# Designing an antibody Fv against a HypC/HybG/HupF chaperone

The target, a bacterial hydrogenase formation chaperone: MCLGVPGKIVDIYEKSSLRMGKVDFSGVTREACLEYVPDAQIGDYTVIHVGFAISLLSEEEAMASLETLREIVDLEDELGLNDPISGQTSTNQSTS

The starting Fv: VH: QVQLQESGPGLVKPSETLSLTCTVSGYSYSINYFWNWIRQPFGKGLEWMGYINFRGIPAFNPSLKNRVTISRDTSKNQFSLKLSSVTAADTAVYYCARKDIADSQWYWGQGTTVTVSS VL: DIQMTQSPSSLSASVGDRVTITCRASQDVHDFLNWYQQKPGKAPKLLIYYTSELASGVPSRFSGSGSGTDYTFTISSLQPEDIATYFCQQDHSDSYTFGGGTKLEIK

The predicted pose of the binder on its target:
């Protein structure tokens, strides 16, 4: 159940025993909790849902996913920024 | 819309324990939050006091570490501050604030003034 | 614990001026650096998060930049309603420390 844009883990650190990551989405960076992906390493790709990294992808899988999302964005103009409940949205933190 | 509201006594005697509660209301999209207490003496800057994470594990400002307790009650959407052995130097406006990891936002209460006086 | 040194502590400028405030961290904060506006009697209002991202509803005259230990907040054209105290904050480490604040007045 991977529905978001993959991002690259560029840093891993702790906040009060909570394993956290800095995740780069093609120049846009977000913080995420890594507790559900305990094998995550710097350089891995991950998908984030509501502040949690929920899966790890190979670089190949991540690049294939990004290609698919670019095709979808090209067809729909802008992904996730058109949610009419901007304060209620489940907008992905993607940059494509 | 998320709202935070501080509550507790506005006056506390020296050497006693200051106790405050923050009630969180409104829609929440996640559990990945850091619940913070921040204070501001009159005319001075903001001092971060500590947080508690979603697993109930706290972190504290080292300058206050032996005097601060932060806890949460998820069943009531509340989290609390206790500051022991207070002095006049602890007179300040106390804010609760939530850091939301999902959207990288900070949501603040309106603040409550606590005076430490005999 | 990461110390945040903010300068200047106060400044006075005219409407339309470009205003710059700086913040230096004692350690790398990895771009996890926020800027707040605080008006008298009110809670701080988040303007900028993650160095340069504008919070919702914040006018584009506000901007942030920097990296590592050195960060800058800019108001491109000062407006009368920008009278406030401004704070930086790092939220990278196990402590979420603030700068000392900059009181901005308009001539």
């Amino acid at each position: 159940m991977c529905l978001g844009v993959p991002g690259k883990i560029v840093d891993i650190y702790e906040k009060s025993s909570l394993r956290m990551g800095k995740v780069d989405f093609s120049g846009v960076t977000r913080e995420a909790c890594l507790e559900y992906v305990p094998d995550a390493q710097i350089g891995d790709y991950t998908v984030i849902h509501v502040g949690f990294a929920i899966s790890l992808l190979s670089e190949e899988e991540a690049m294939a996913s990004l290609e698919t999302l670019r095709e979808i964005v090209d067809l729909e103009d802008e992904l996730g920024l058109n949610d009419p409940i901007s304060g209620q949205t489940s907008t992905n933190q993607s940059t494509s | 819309q998320v709202q935070l509201q501080e509550s507790g006594p506005g006056l506390v005697k020296p050497s006693e324990t200051l106790s405050l509660t923050c009630t969180v209301s409104g829609y929440s999209y996640s559990i990945n939050y850091f619940w913070n207490w921040i204070r501001q003496p009159f005319g001075k800057g903001l001092e971060w006091m500590g947080y508690i994470n979603f697993r109930g594990i706290p972190a504290f400002n080292p300058s206050l570490k032996n005097r601060v307790t932060i806890s949460r009650d998820t069943s009531k959407n509340q989290f609390s501050l206790k500051l022991s052995s207070v002095t006049a130097a602890d007179t300040a406006v106390y804010y609760c604030a939530r850091k939301d990891i999902a959207d990288s936002q900070w949501y603040w209460g309106q603040g409550t003034t606590v005076t430490v006086s005999s | 614990d990461i110390q945040m040194t903010q300068s200047p502590s106060s400044l006075s400028a005219s409407v339309g001026d470009r205003v710059t405030i700086t913040c230096r961290a004692s350690q790398d904060v990895h771009d996890f650096l926020n800027w707040y506006q605080q008006k008298p009697g009110k809670a701080p209002k988040l303007l900028i998060y993650y160095t340069s991202e504008l919070a919702s509803g914040v006018p584009s005259r506000f901007s942030g930049s920097g990296s590592g230990t050195d960060y800058t907040f800019t108001i491109s054209s000062l407006q009368p309603e920008d009278i406030a105290t401004y704070f930086c904050q790092q939220d990278h480490s196990d402590s979420y420390t603030f700068g000392g604040g900059t009181k901005l007045e308009i001539k």

The site spans several strands and adjoining loops. It offers charges (D11, K15, K22, E31, E35), a hydrogen-bonding loop residue (S16) and hydrophobic side chains (Y13, L18, M20, V50, F52). Binder residues are marked VH or VL, and unmarked residues belong to the target. Numbering is sequential along each chain.

All structures and binding outcomes here are computed, not measured. Each design modifies the working design, the best so far, and is compared with it.

## The rim and the hydrophobic patch

Q: VH Y29 grazes V50, VH F34 rests on K15 and L18, VH R55 meets L18 and pairs with E35, and VL D94 contacts K15 and the S16 backbone. Does VH Y29F/F34L/R55L with VL D94G favour or disfavour binding?

A: It strongly disfavours predicted binding, and no reliable pose emerges. Losing a salt bridge and a hydrogen bond together may contribute, but no single change can be blamed.

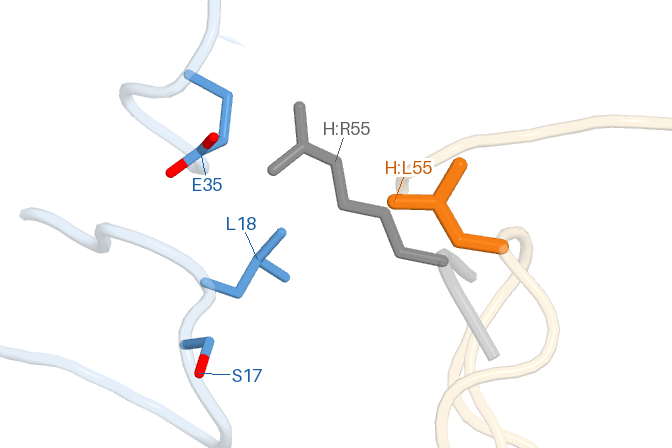
VH R55L beside S17, L18 and E35, with the old side chain gray, the new one orange and target residues blue. The close-ups each come from a single predicted structure, whose polar contacts are dashed; only those that persist from model to model count as bonds in the text.

Q: VH Y29 and VH S104 brush V50 and R30 respectively, while VH S30 hydrogen-bonds to the V50 backbone and VL Y96 to K15. How would you describe the impact of VH Y29M/S30L/S104H with VL Y96F?

A: Very negative, the model predicts, with no dependable pose. Leucine and phenylalanine lack the hydroxyls that probably make those hydrogen bonds.

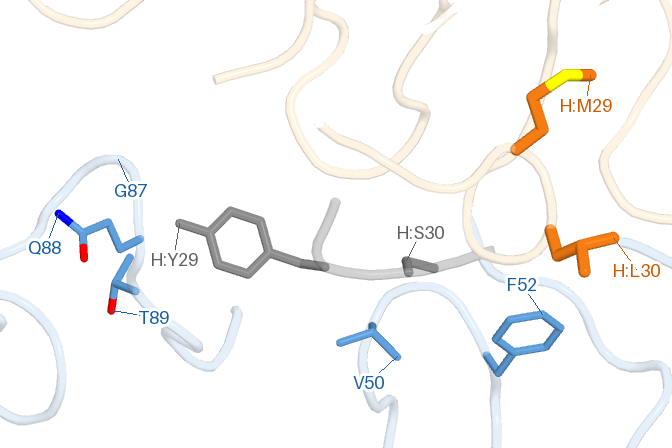
VH Y29M/S30L near V50 and F52.

Q: VH F34 lies against K15 and L18, VH Y51 hydrogen-bonds to S16, and VL Y50 touches K22 and hydrogen-bonds to T29. Good or bad for binding: VH F34M/Y51M with VL Y50F?

A: Neither, as predicted, so the starting design stays. VH M34 meets K15 and M20, VH M51 meets S16, and VL F50 keeps K22 and T29. Retained packing apparently makes the two hydroxyls dispensable.

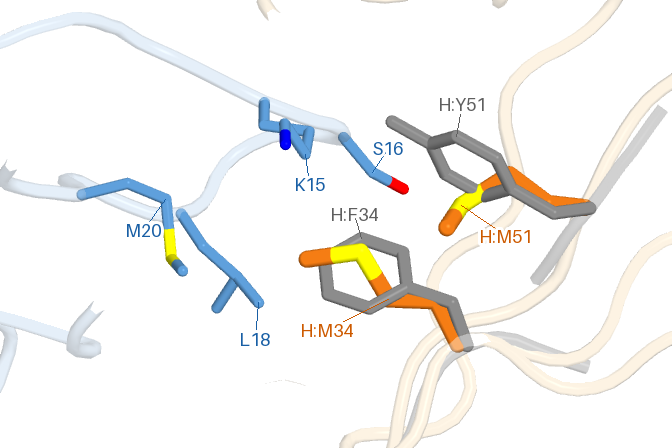
VH F34M/Y51M with K15, S16, L18 and M20.

Q: VH F34 covers K15 and L18, VH I57 touches S16, and VH I101 sits among M20, E31 and G51. Does VH F34Y/I57T/I101Y favour binding?

A: It heavily disfavours modelled binding, leaving the pose uncertain. One possibility is that tyrosine is too bulky for the space around VH 101.

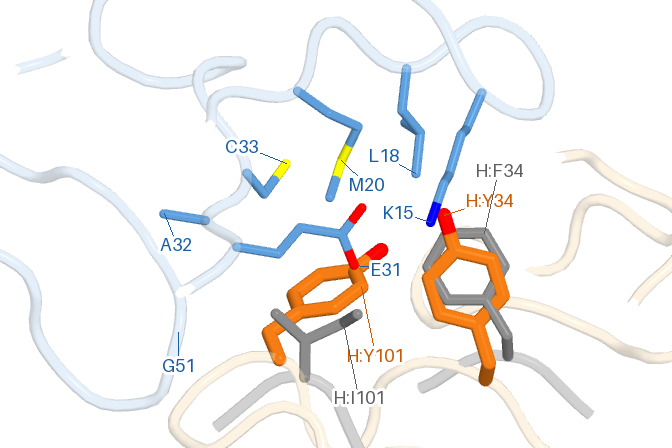
VH F34Y/I101Y among K15, L18, M20, E31 and G51.

## Around K15 and Y13

Q: VH N32 hydrogen-bonds to the G51 backbone and touches F52, VH I101 contacts M20, E31 and G51, VL H92 leans on Y13, and VL Y96 hydrogen-bonds to K15. What is the impact of VH N32P/I101V with VL H92Y/Y96D?

A: Strongly positive, by prediction, and this becomes the working design. VH P32 lies on G51 and F52, VH V101 adds A32, VL Y92 keeps Y13, and VL D96 forms a salt bridge with K15. Charge pairing and a closer fit plausibly help, though their shares cannot be separated.

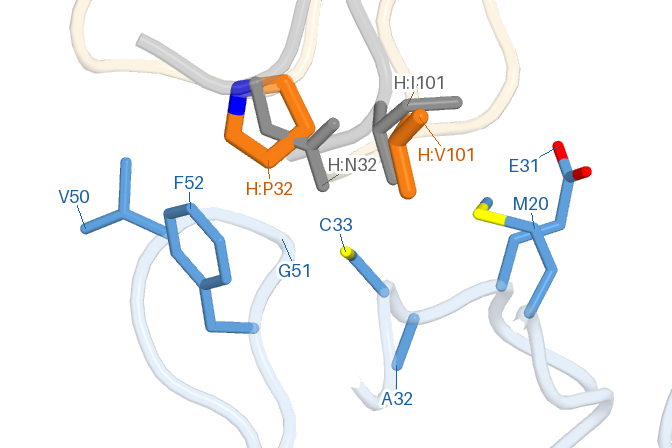
VH N32P/I101V against M20, E31, A32, G51 and F52.

Q: VH V101 contacts M20, E31, A32 and G51, VL Y92 meets Y13, and K15 has a hydrogen bond to the VL D91 backbone and a faint contact with VL S93. Good or bad: VH V101T with VL D91N/Y92N/S93L?

A: Very bad for predicted binding, with no trustworthy pose. Removing a negative charge near K15 and a ring from Y13 may be responsible.

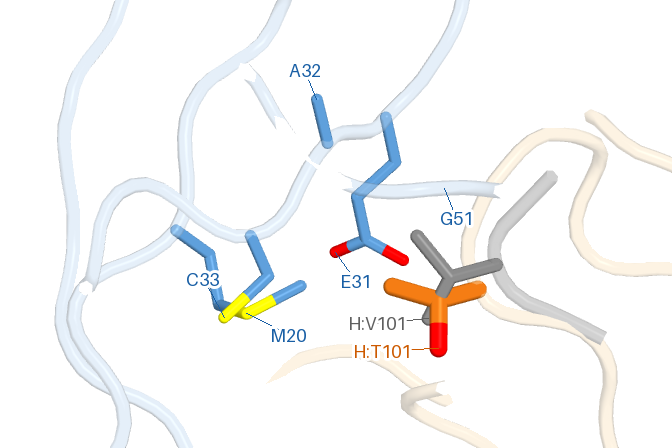
VH V101T beside M20, E31 and A32.

Q: VH Y29 now has no lasting contact, VH I31 touches V50, and VL F32 spans Y13, K22 and E31. Does VH Y29R/I31G with VL F32L favour or disfavour binding?

A: It favours predicted binding, and these changes are carried forward. VH R29 stays free, VH G31 only skims V50 and F52, and VL L32 keeps Y13. Reduced packing hardly explains a gain, but a new salt bridge between VL D91 and K15 might.

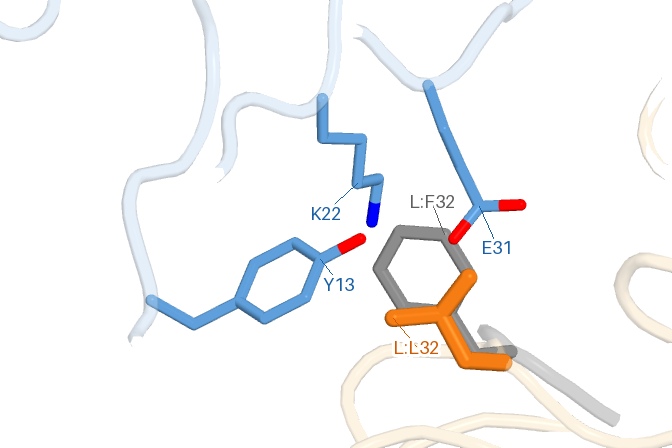
VL F32L with Y13, K22 and E31.

## L18 and the strand at D11

Q: VH F34 rests on K15 and L18, VH R55 pairs with E35 and hydrogen-bonds to Y36, and VL Y50 touches T29. What impact do you expect from VH F34H/R55K with VL Y50F?

A: Sharply negative, in the model. The pose shifts: VH H34 scarcely reaches S16 and L18, VH K55 keeps only E35, VL F50 moves to Y13 and K22, and VH N53 loses S16 and L18. A polar ring at VH 34 may suit this patch poorly.

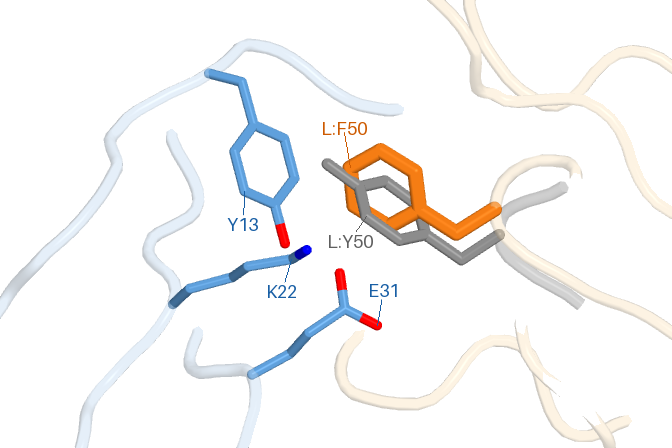
VL Y50F near Y13, K22 and E31.

Q: VH N53 hydrogen-bonds to the S16 backbone and touches L18, while VL H30 hydrogen-bonds to D11 and, through its backbone, to K22. Good or bad: VH N53H with VL H30S?

A: Good for computed binding, and both join the working design. Those contacts persist, and VL Y92 now lies against D11 and hydrogen-bonds to it. Perhaps the smaller serine makes room for that tyrosine.

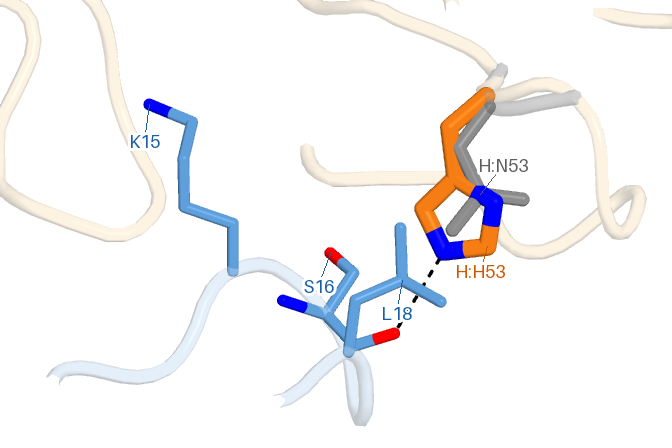
VH N53H beside K15, S16 and L18.

Q: VH F34 contacts K15 and L18, and VL Y92 rests on Y13 and hydrogen-bonds to D11. Does VH F34L with VL Y92F favour binding?

A: It greatly disfavours predicted binding. In a shifted pose, VH L34 just brushes S16 and VL F92 skims E14, K15 and S16. The missing hydroxyl, the smaller side chain at VH 34, or both could be the cause.

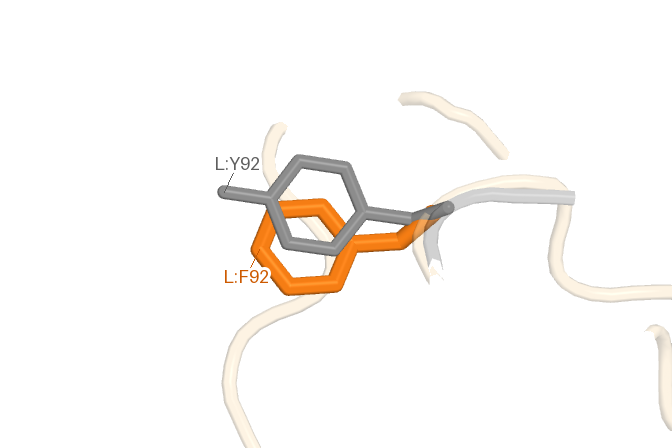
VL Y92F, with no target residue near enough to draw.

## E31 and the S16 loop

Q: VH V101 nestles against M20, E31 and A32, and the VL S93 backbone hydrogen-bonds to K15. How would you describe the impact of VH V101T with VL S93R?

A: Negligible, the model suggests, so neither is kept. VH T101 retains only E31, and VL R93 hardly reaches K15. New links may compensate: VL Y50 hydrogen-bonds to E31 and VL E53 pairs with R30. The earlier loss involving VH V101T therefore probably owes more to its companions.

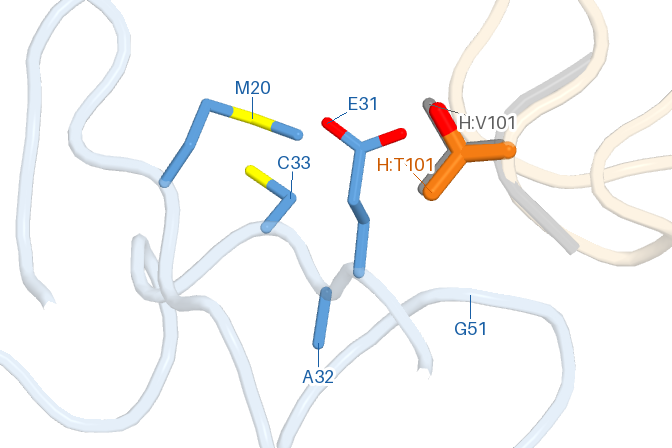
VH V101T with M20, E31, A32, C33 and G51.

Q: VH S28 and VH R29 make no persistent contact, and VH A59 grazes S16. Good or bad: VH S28I/R29S/A59T?

A: Neither, by prediction, and the working design stands. VH T59 and the VH I57 backbone gain hydrogen bonds to S16, while the other changed residues remain peripheral. The new bonds may merely replace bonds to water.

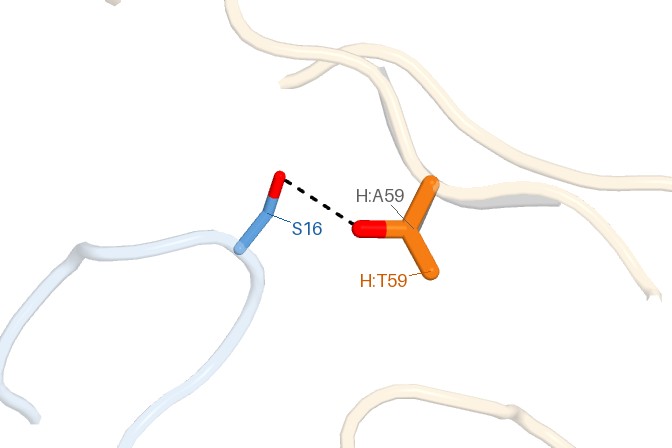
VH A59T next to S16.

Q: VH R29 has no regular partner, VH I57 lies on S16, and VH A59 brushes it. Does VH R29S/I57T/A59T favour or disfavour binding?

A: It does neither in the model and is set aside. VH T59 and the VH T57 backbone hydrogen-bond to S16, while VH R55 loses Y36. S16 seems adequately served already.

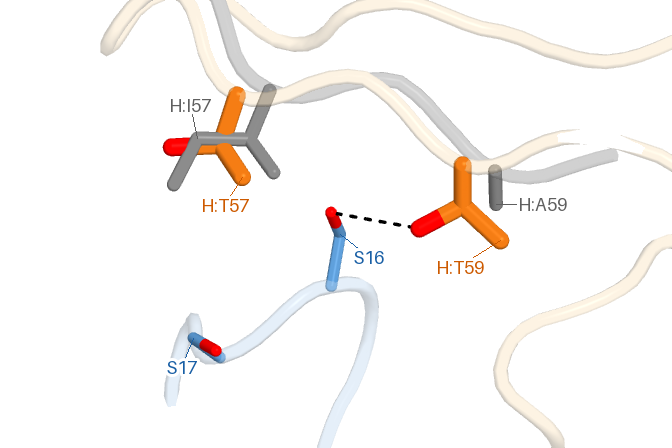
VH I57T/A59T beside S16 and S17.

Q: VH W35 has no stable target contact, VH R55 engages E35 and Y36, and VH I57 touches S16. What is the impact of VH W35L/R55L/I57T?

A: Negligible for predicted binding, so nothing is adopted. VH L55 lies against L18 and E35, and VH T57 keeps S16. Packing may substitute for the salt bridge, which suggests that VH R55L alone does not explain the first design's loss.

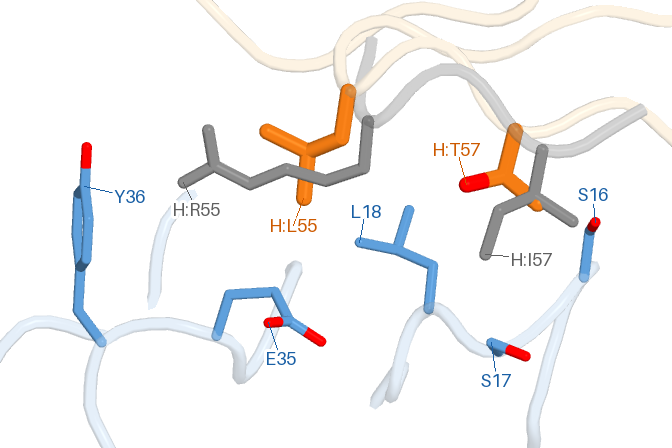
VH R55L/I57T with S16, L18, E35 and Y36.

Q: VH S30 skims V50, VH K99 pairs with E31, and VL L32 contacts Y13 and E31. Good or bad: VH S30W/K99R with VL L32W?

A: Very bad, as modelled. VL W32 adds K22 and a hydrogen bond to Y13, but VH W30 finds no partner, and VH R99, still paired with E31, approaches the positive K15. Contacts from VH P32 to C33 and VH Y51 to K15 disappear. Repulsion and crowding may outweigh the gains.

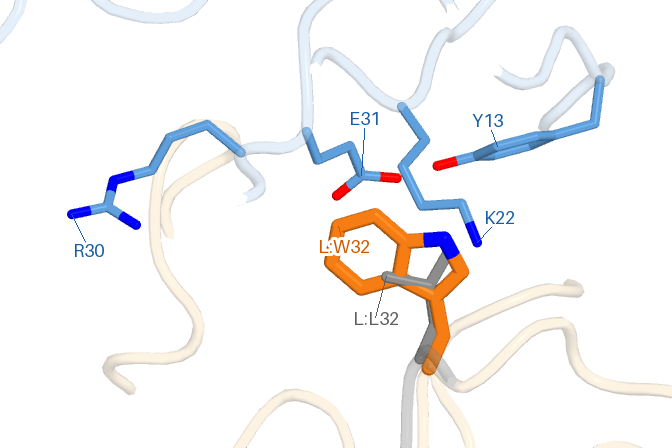
VL L32W among Y13, K22, R30 and E31.

Q: VH G31 grazes V50 and F52, VL D91 pairs with K15 close to E31, the VL S93 backbone hydrogen-bonds to K15, and VL D94 to the S16 backbone. Does VH G31H with VL D91N/S93N/D94H favour binding?

A: It strongly disfavours predicted binding, and the Fv cannot be placed reliably. Removing two acidic side chains near K15 is a plausible reason.

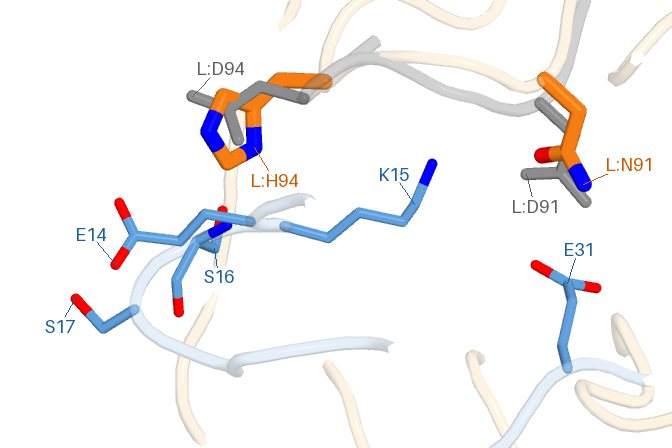
VL D91N/D94H near K15, S16 and E31.

## The whole interface

The best design overall carries VH Y29R/I31G/N32P/N53H/I101V and VL H30S/F32L/H92Y/Y96D, and is predicted to bind far better than the start.

Its sequence: VH: QVQLQESGPGLVKPSETLSLTCTVSGYSRSGPYFWNWIRQPFGKGLEWMGYIHFRGIPAFNPSLKNRVTISRDTSKNQFSLKLSSVTAADTAVYYCARKDVADSQWYWGQGTTVTVSS VL: DIQMTQSPSSLSASVGDRVTITCRASQDVSDLLNWYQQKPGKAPKLLIYYTSELASGVPSRFSGSGSGTDYTFTISSLQPEDIATYFCQQDYSDSDTFGGGTKLEIK

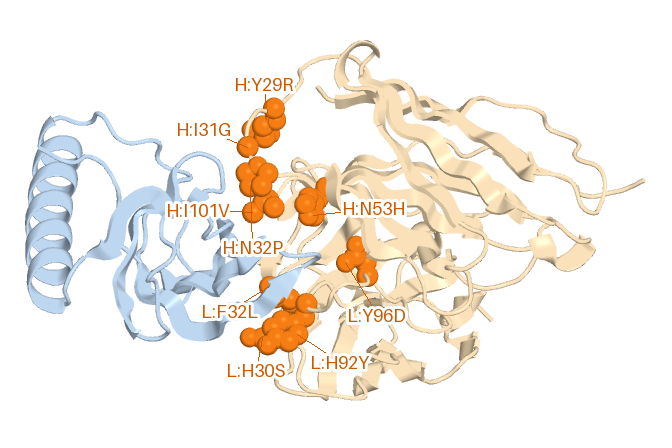
The final complex, with the target pale blue, the binder pale orange and side chains that differ from the start as orange spheres.

Because the changes come in groups, each position's preference is an inference. The predictions favour an acidic setting for K15, with VL D91 and VL D96 forming salt bridges and VL D94 holding the neighbouring S16 backbone. They also favour VL Y92, whose ring meets Y13 while it shares D11 with a small VL S30, and a modest hydrophobic residue at VL 32. VH K99 and VL D31 supply opposite charges for E31 and K22.

On the hydrophobic patch, they favour compact VH P32 against G51 and F52, compact VH V101 against M20, and aromatic VH F34 and VH F54 around L18, with VH H53 reaching the S16 backbone. Methionine at VH 34, leucine at VH 55 and threonine at VH 101 appear tolerable, while extra hydrogen bonds to S16 bring no predicted gain.

The predictions argue against removing the acids near K15, dropping the hydroxyl of VL Y92, putting leucine, histidine or tyrosine at VH 34, and adding bulk at VH 30, VH 99, VH 101 or VL 32.